Student: The target is the lactose/cellobiose-specific IIA subunit of a PTS system from Eubacteriales.

Target sequence: MSNVENINLASMNMILSAGNARELYNQSMDCVENGDFTEGERLLARAEQEITEAHKLQTRLLQEAIEEEHPTITVLMVHAQDTIMAVDSEIRLIRRLQKLYRNLACGKEEEG

Starting minibinder sequence: DDDDADRDRELLSIFLNRFSQVKSKIPEAIAEDDGSGESQEKIEQLIALAIILARPIAHAIVNILASQ

The two are predicted to dock like this:
């Protein structure tokens, strides 16, 4: 039987990783909007790494649940899974938007 | 992006493997059902686990198709 506390702890770590990714991609957008494309790319890559870490937690949690004699699913586990999928989709959209912005921003000077 | 496609394919493979494991356990749990609440809860949790695995599988498939 899976320990509910362990499932919820792993689920909270997934949610935290997803939240970290959101903070990073927002900071990335701020940099890109200010013309700092190098820092913008670095921050977005870090956001992608946070989602990669969340996926590692997810796959381990699912395997452990499958291996239990009496699997346990929690509401927080379902929420955590949906959260990382949503943030993953947000990051993919952000990357596309930054590419579009770079292509359209040639010639613009910094404007406040 | 090749790195994103590699990650999506690896995740799909992992989640399909997890789904296959759950799918194989469901008939076994049904065959072992002794009518107790514990046996029924086990079957319900296995079905729930299969359902929640379908979400990341669909997500990975959509991401792979979108990258083509």
């Amino acid at each position: 039987m899976s320990n509910v506390e362990n499932i919820n702890l792993a689920s909270m770590n997934m949610i935290l990783s997803a939240g970290n990714a959101r903070e990073l991609y927002n900071q990335s957008m701020d940099c890109v909007e200010n013309g700092d494309f190098t820092e913008g790319e670095r921050l977005l890559a870090r956001a992608e790494q946070e989602i990669t870490e969340a996926h590692k937690l997810q796959t381990r949690l699912l395997q452990e649940a499958i291996e239990e004699e009496h699997p346990t699913i929690t509401v927080l586990m379902v929420h955590a899974q949906d959260t990382i999928m949503a943030v993953d989709s947000e990051i993919r959209l952000i990357r596309r938007l930054q590419k579009l912005y770079r292509n359209l921003a040639c010639g613009k000077e910094e404007e406040g | 992006d090749d790195d994103d496609a590699d990650r999506d394919r690896e995740l799909l493979s992992i989640f399909l493997n997890r789904f296959s494991q759950v799918k194989s356990k469901i008939p076994e749990a049904i065959a072992e059902d002794d009518g107790s609440g514990e046996s029924q809860e086990k079957i319900e949790q296995l079905i729930a686990l299969a359902i929640i695995l379908a979400r990341p599988i669909a997500h990975a498939i959509v991401n792979i198709l979108a990258s083509q």

Tutor: All the structures and outcomes here are computed predictions, with no binding measurements behind them.

Student: The binder's Arg7 forms a salt bridge with target Asp88 but lies near the similarly charged target Arg92. Does glutamate in its place undermine what the starting design does well?

Tutor: No, it is predicted to keep pace. Glu7 only grazes target Thr52, so losing an attraction and a repulsion together may even out. The starting design remains the template, the best design so far, on which each variant is built.

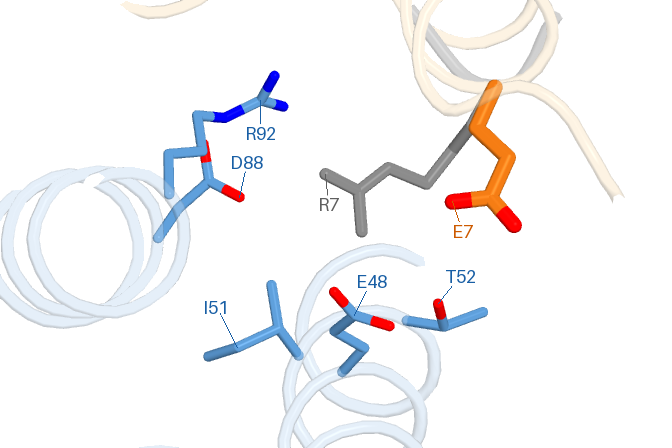
Glutamate (orange) in place of Arg7 (gray), with target residues including Thr52, Asp88 and Arg92 in blue. These views use one predicted model apiece and draw its polar contacts as dashes; the text goes by what most predictions agree on, which may be fewer bonds.

Student: In the binder's second helix, Glu38 just brushes target His70. Is histidine there harmful or helpful?

Tutor: Neither; the prediction is roughly neutral. His38 makes equally slight contact, which may be why it matters little, although binder Leu46 loses its contact with target Pro71. The template stands.

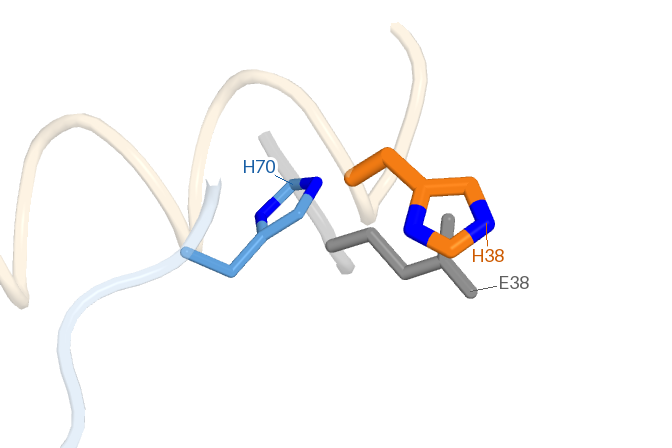
Histidine in place of Glu38, beside target His70.

Student: Rate glutamate in place of Asn17 with phenylalanine in place of Leu53. Asn17 hardly reaches target Gln63, while Leu53 rests against target Leu62.

Tutor: The pair hurts badly in the prediction, and no reliable binding arrangement emerges. A rigid ring might crowd the interface, but neither replacement can be singled out.

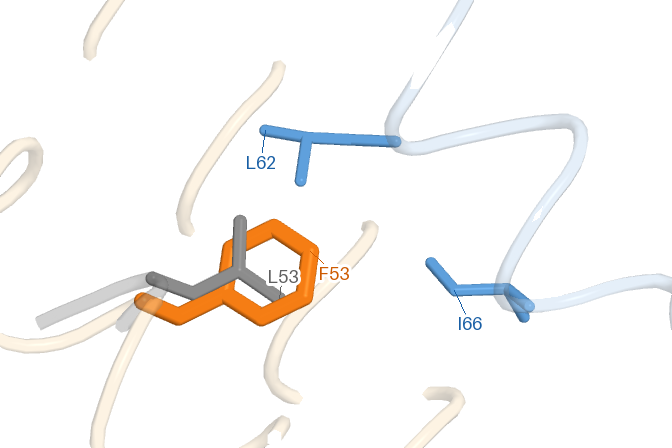
Phenylalanine in place of Leu53, with target Leu62 and Ile66.

Student: Binder Gln21 hydrogen-bonds to target Gln63 and touches target Ile66. Does phenylalanine in place of both Gln21 and Leu53 undermine the template?

Tutor: Yes, severely, and the modelled placement is again uncertain. Phe53 is common to both setbacks and so is suspect, but Phe21 also cannot make glutamine's hydrogen bond.

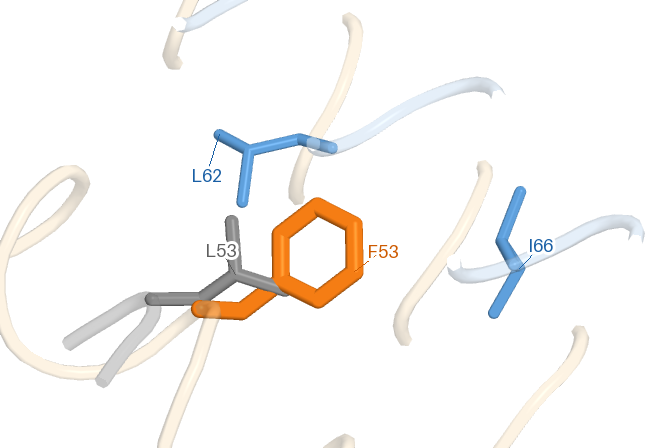
Target Leu62 and Ile66 beside phenylalanine in place of the binder's Leu53.

Student: Binder Leu46 touches target Pro71, and binder Leu49 lies against the target's Ala65, Ile66 and Ile73. Is valine in place of Leu46 with isoleucine in place of Leu49 harmful or helpful?

Tutor: Harmful, by prediction, with no dependable structure to read contacts from. Both newcomers are hydrophobic, but they branch closer to the backbone and may not reproduce leucine's fit.

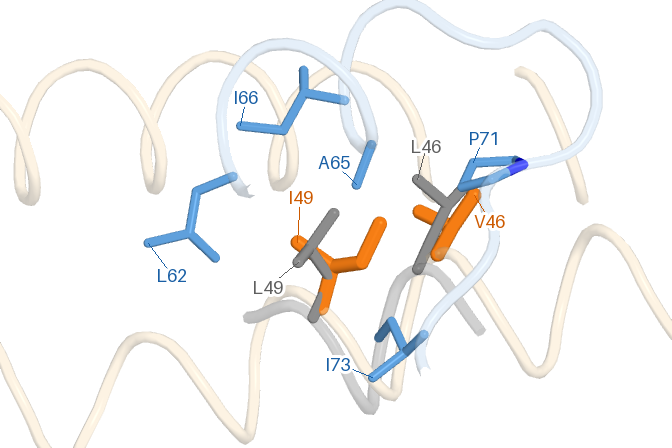
Isoleucine in place of Leu49 and valine in place of Leu46, with target Ala65, Ile66, Pro71 and Ile73.

Student: How do you rate glycine in place of Leu53 with glutamate in place of Asn63? Leu53 meets target Leu62, while Asn63 hydrogen-bonds to target Asp88 and leans on target Arg92.

Tutor: They are predicted to hurt greatly, leaving the binder's position unresolved. Glycine removes a hydrophobic side chain and tends to loosen helices, while glutamate could repel target Asp88. Either might contribute.

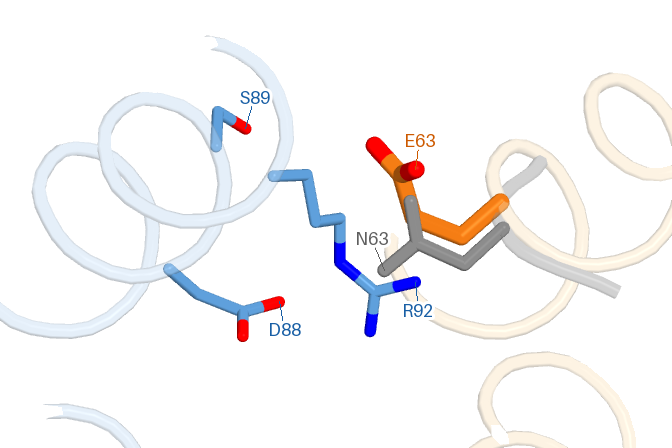
Glutamate in place of Asn63, with target Asp88, Ser89 and Arg92.

Student: In the binder's first helix, Ile14 sits against target Thr59. Does tyrosine in its place undermine the template?

Tutor: Yes, the computed result is worse. No trustworthy contacts are available to explain it, though the large ring may not fit where isoleucine does.

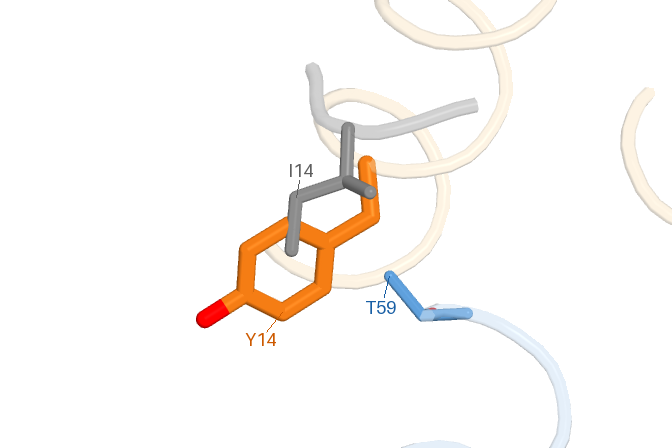
Tyrosine in place of Ile14, beside target Thr59.

Student: Binder Arg18 hydrogen-bonds to target Gln63 and presses against both it and target Ile66. Is glutamine in place of Arg18 harmful or helpful?

Tutor: Helpful, by a large predicted margin. Gln18 keeps the bond to target Gln63 and the contact with target Ile66, and adds a hydrogen bond to the backbone of target Thr59. A shorter, neutral amide seems well placed to bridge these neighboring turns of the target helix. This variant becomes the template.

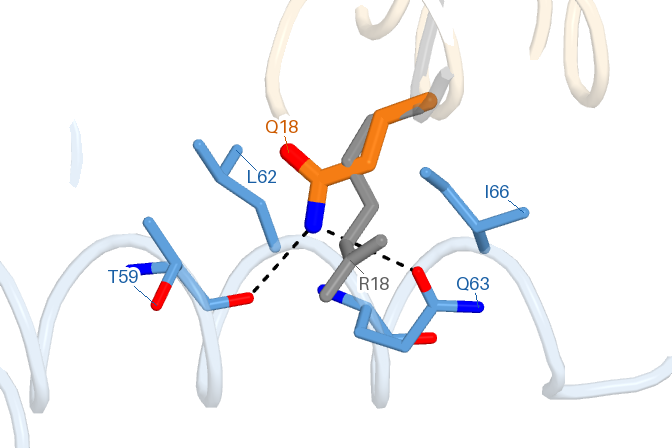
Glutamine in place of Arg18, with target Thr59, Gln63 and Ile66.

Student: Rate histidine in place of that bridging Gln18, together with arginine in place of Gln45, which touches target Pro71.

Tutor: They hurt in the prediction. Yet His18 keeps both hydrogen bonds and packs more widely, and Arg45 bonds to the backbone of target Pro71. Binder Glu38 does lose its packing against target His70, but the contacts do not clearly explain the decline.

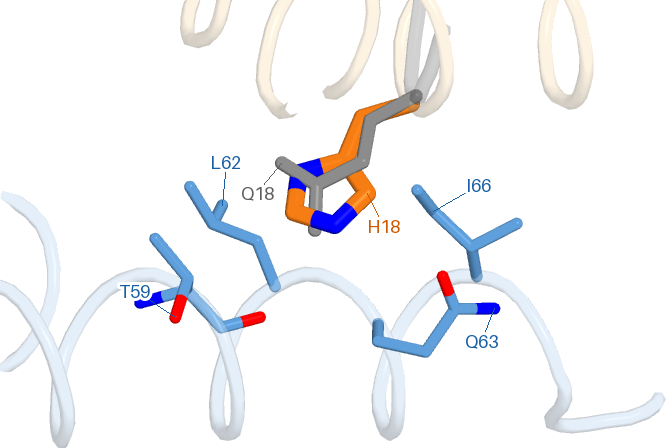
Histidine in place of Gln18, with target Thr59, Leu62, Gln63 and Ile66.

Student: Binder Asp4 skims target Arg92, and binder Pro56 rests on target Gln81. Does threonine in place of Asp4 with asparagine in place of Pro56 undermine the template?

Tutor: No, it is predicted to build on it. Thr4 stays marginal, while Asn56 hydrogen-bonds to target Gln81. Binder Ile52 loses its contacts with target Val78 and Gln81, and binder Leu53 eases off target Leu62. The new bond and the removal of a proline from a helix may outweigh those losses, although neither replacement is tested alone. Both enter the template.

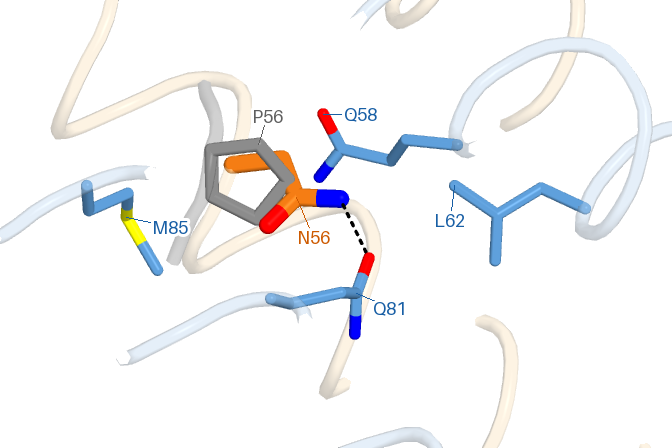
Asparagine in place of Pro56, with target Gln58, Gln81 and Met85.

Student: Is lysine in place of Glu28, which has no lasting contact with the target, harmful or helpful?

Tutor: Neither, as modelled. Lys28 finds no steady partner either, which probably explains why reversing the charge matters so little. The template keeps Glu28.

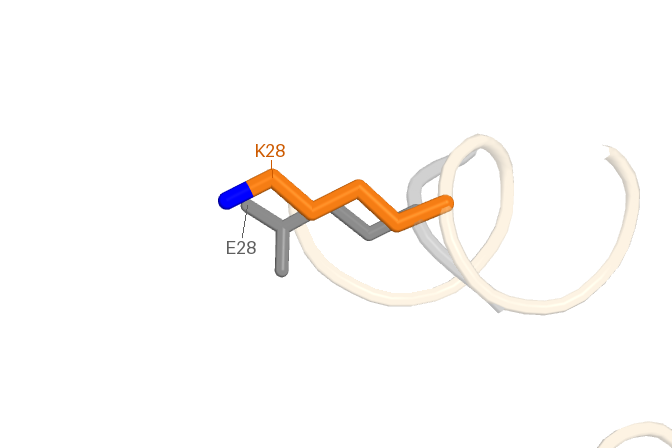
Lysine in place of Glu28, with no target residue close enough to show.

Student: Rate leucine in place of Ala48 with isoleucine in place of Leu53. Ala48 scarcely reaches target Ile73, and Leu53 now only brushes target Leu62 and Ile66.

Tutor: Neutral, by prediction. Both new side chains settle against those same partners. Binder Lys25 gains a hydrogen bond to the backbone of target Glu68, and binder Asn56 one to target Gln58, while binder Arg7 leaves target His55. The surface seems to tolerate this extra packing without rewarding it, and the template is unchanged.

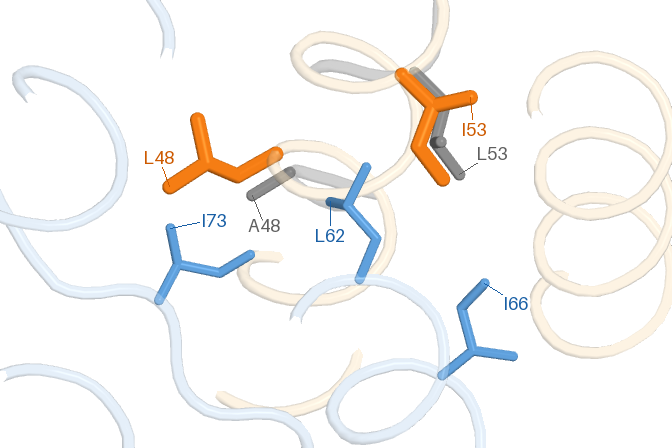
Isoleucine in place of Leu53 and leucine in place of Ala48, with target Leu62, Ile66 and Ile73.

Student: Binder Leu11 lies against target His55. Does arginine in its place undermine the template?

Tutor: Yes, the prediction worsens. Arg11 keeps that contact and adds a hydrogen bond to the histidine, but brings positive charge near target Arg92. Binder Arg7 also loses its hold on target Thr52 and His55. Repulsion and a disturbed neighbor plausibly cost more than the bond returns.

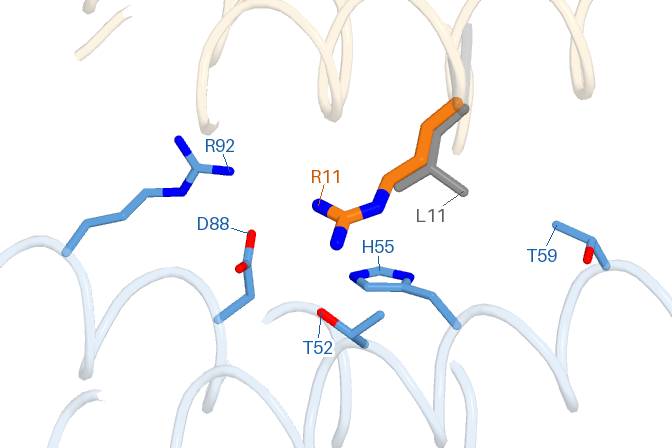
Arginine in place of Leu11, with target Thr52, His55 and Arg92.

Student: Binder Asn17 has no steady target partner in this template. Is serine there harmful or helpful?

Tutor: Roughly neutral in the prediction. Ser17 has no partner either, so one small polar residue seems to serve as well as the other. Asn17 stays.

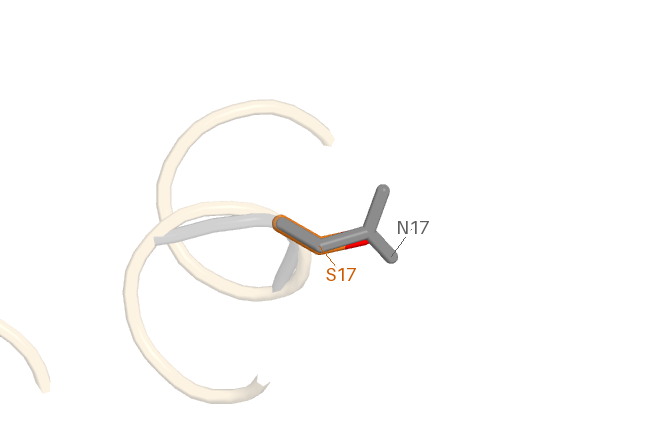
Serine in place of Asn17, with no target residue near enough to draw.

Student: Binder Leu49 nestles among the target's Ala65, Ile66, Pro71 and Ile73. Does tryptophan in its place help, hurt or make no difference?

Tutor: It is predicted to hurt badly. Trp49 reaches further, to the target's Leu62, Thr72 and Met77, but loses target Ile66. The bulky ring probably distorts a fit that suits leucine, even while touching more of the target.

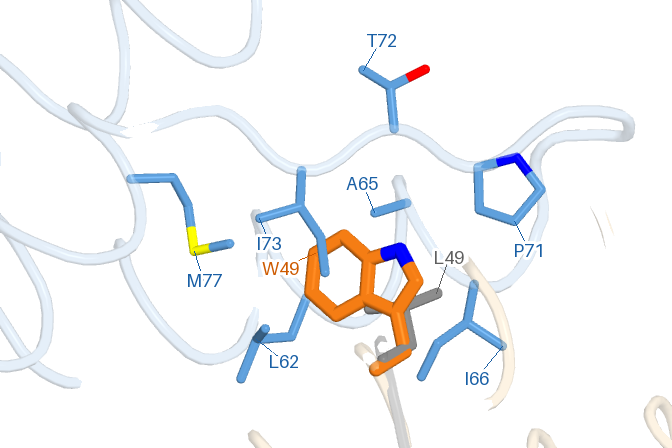
Tryptophan in place of Leu49, with target Leu62, Ala65, Ile66, Pro71, Ile73 and Met77.

Student: Does threonine in place of Ile52, which leans on target Ile73, undermine the template?

Tutor: No, it keeps pace in the prediction. Thr52 retains that contact and hydrogen-bonds to target Gln81, while binder Leu53 regains target Leu62. The hydroxyl's bond may offset the smaller hydrophobic surface. The template retains Ile52.

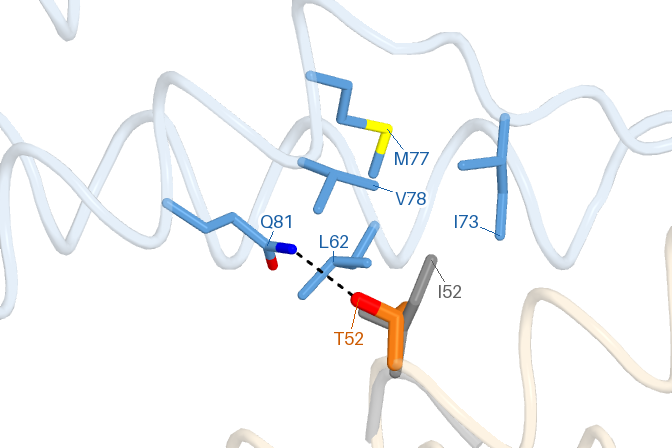
Threonine in place of Ile52, with target Leu62, Ile73 and Gln81.

Student: Binder Asp1 lies near the similarly charged target Glu48, and binder Ser24 makes no stable contact. Is serine in place of Asp1 with alanine in place of Ser24 harmful or helpful?

Tutor: Neither, as computed. The new residues have no steady partners, though binder Asn56 gains a bond to target Gln58. Repulsion at a presumably mobile chain end may cost little to begin with. Neither replacement is kept.

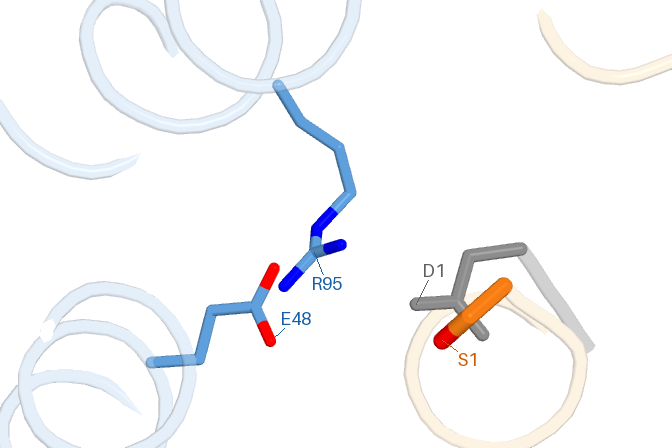
Serine in place of Asp1, with target Glu48 and Arg95.

Student: Rate arginine in place of Gln18 with lysine in place of Glu38. Gln18 bridges target Thr59 and Gln63, and Glu38 now touches and hydrogen-bonds to target His70.

Tutor: They hurt greatly in the prediction. Arg18 lacks the backbone bond to target Thr59, and Lys38 touches the histidine without bonding to it. Binder Lys25 also loses its bond to the backbone of target Ile66. The earlier single replacement at position 18 points to arginine as a likely cause, though lysine may add to the damage.

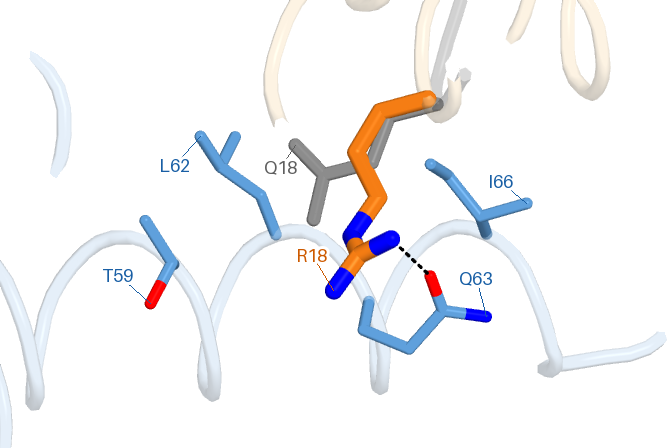
Arginine in place of Gln18, with target Thr59, Gln63 and Ile66.

Student: Take glutamate in place of the same Gln18, with tyrosine in place of Asn63, which rests against target Arg92. Do they undermine the template?

Tutor: Yes, by a wide predicted margin. Glu18 still touches target Ile66 but loses both hydrogen bonds. Tyr63 keeps the old contact and bonds to target Ser89 and the backbone of target Met85. Charged glutamate cannot donate hydrogen bonds as glutamine does, which could explain the drop, but tyrosine's share is unknown.

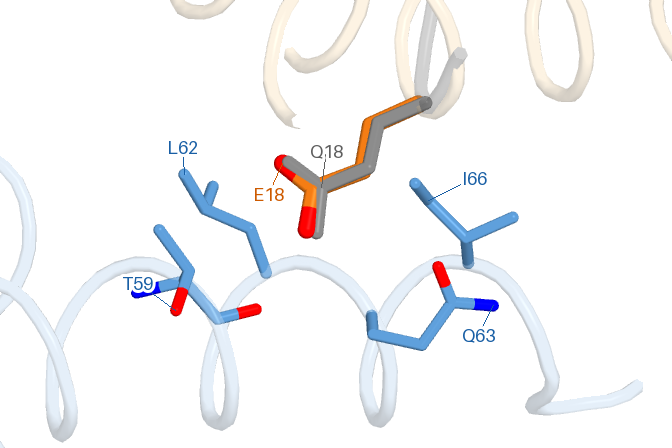
Glutamate in place of Gln18, with target Thr59, Gln63 and Ile66.

Student: Which design comes out best overall?

Tutor: The template with glutamine in place of Arg18, threonine in place of Asp4 and asparagine in place of Pro56. It is predicted to be far better than the starting design, and its interface is modelled with confidence.

Its sequence: DDDTADRDRELLSIFLNQFSQVKSKIPEAIAEDDGSGESQEKIEQLIALAIILARNIAHAIVNILASQ

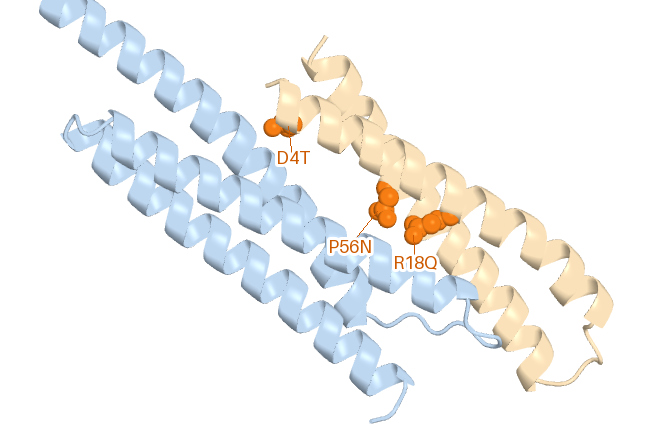
The final complex, with the target pale blue, the binder pale orange and the side chains that differ from the start as orange spheres.

Student: What does this target want from a binder?

Tutor: The predictions most clearly favor glutamine at binder position 18, a neutral amide that bonds to the target's Thr59 backbone and Gln63 while touching its Ile66. Along the same binder helix, hydrophobic Leu11, Ile14, Phe15 and Val22 cover the target from His55 to Ile66, with binder Gln21 and Lys25 adding hydrogen bonds.

On the binder's second helix, they favor leucines at 46 and 49 against the target's loop around Pro71, and a medium-sized aliphatic residue at 53. Asparagine at 56, facing target Gln81, is favored too, though only tested alongside Thr4, and position 52 accepts isoleucine or threonine. Binder Arg7, Asp8 and Arg55 form salt bridges with target Asp88, Arg92 and Asp82 respectively, although Arg7 appears replaceable in the starting design.

The predictions argue against large rings at binder positions 14 and 49 and arginine at 11 or 18. On the weaker evidence of paired replacements, they also disfavor phenylalanine or glycine at 53 and histidine or glutamate at 18. Changes at the fringe do little, and well-fitting side chains with well-placed hydrogen bonds appear to matter more than simply touching more of the target.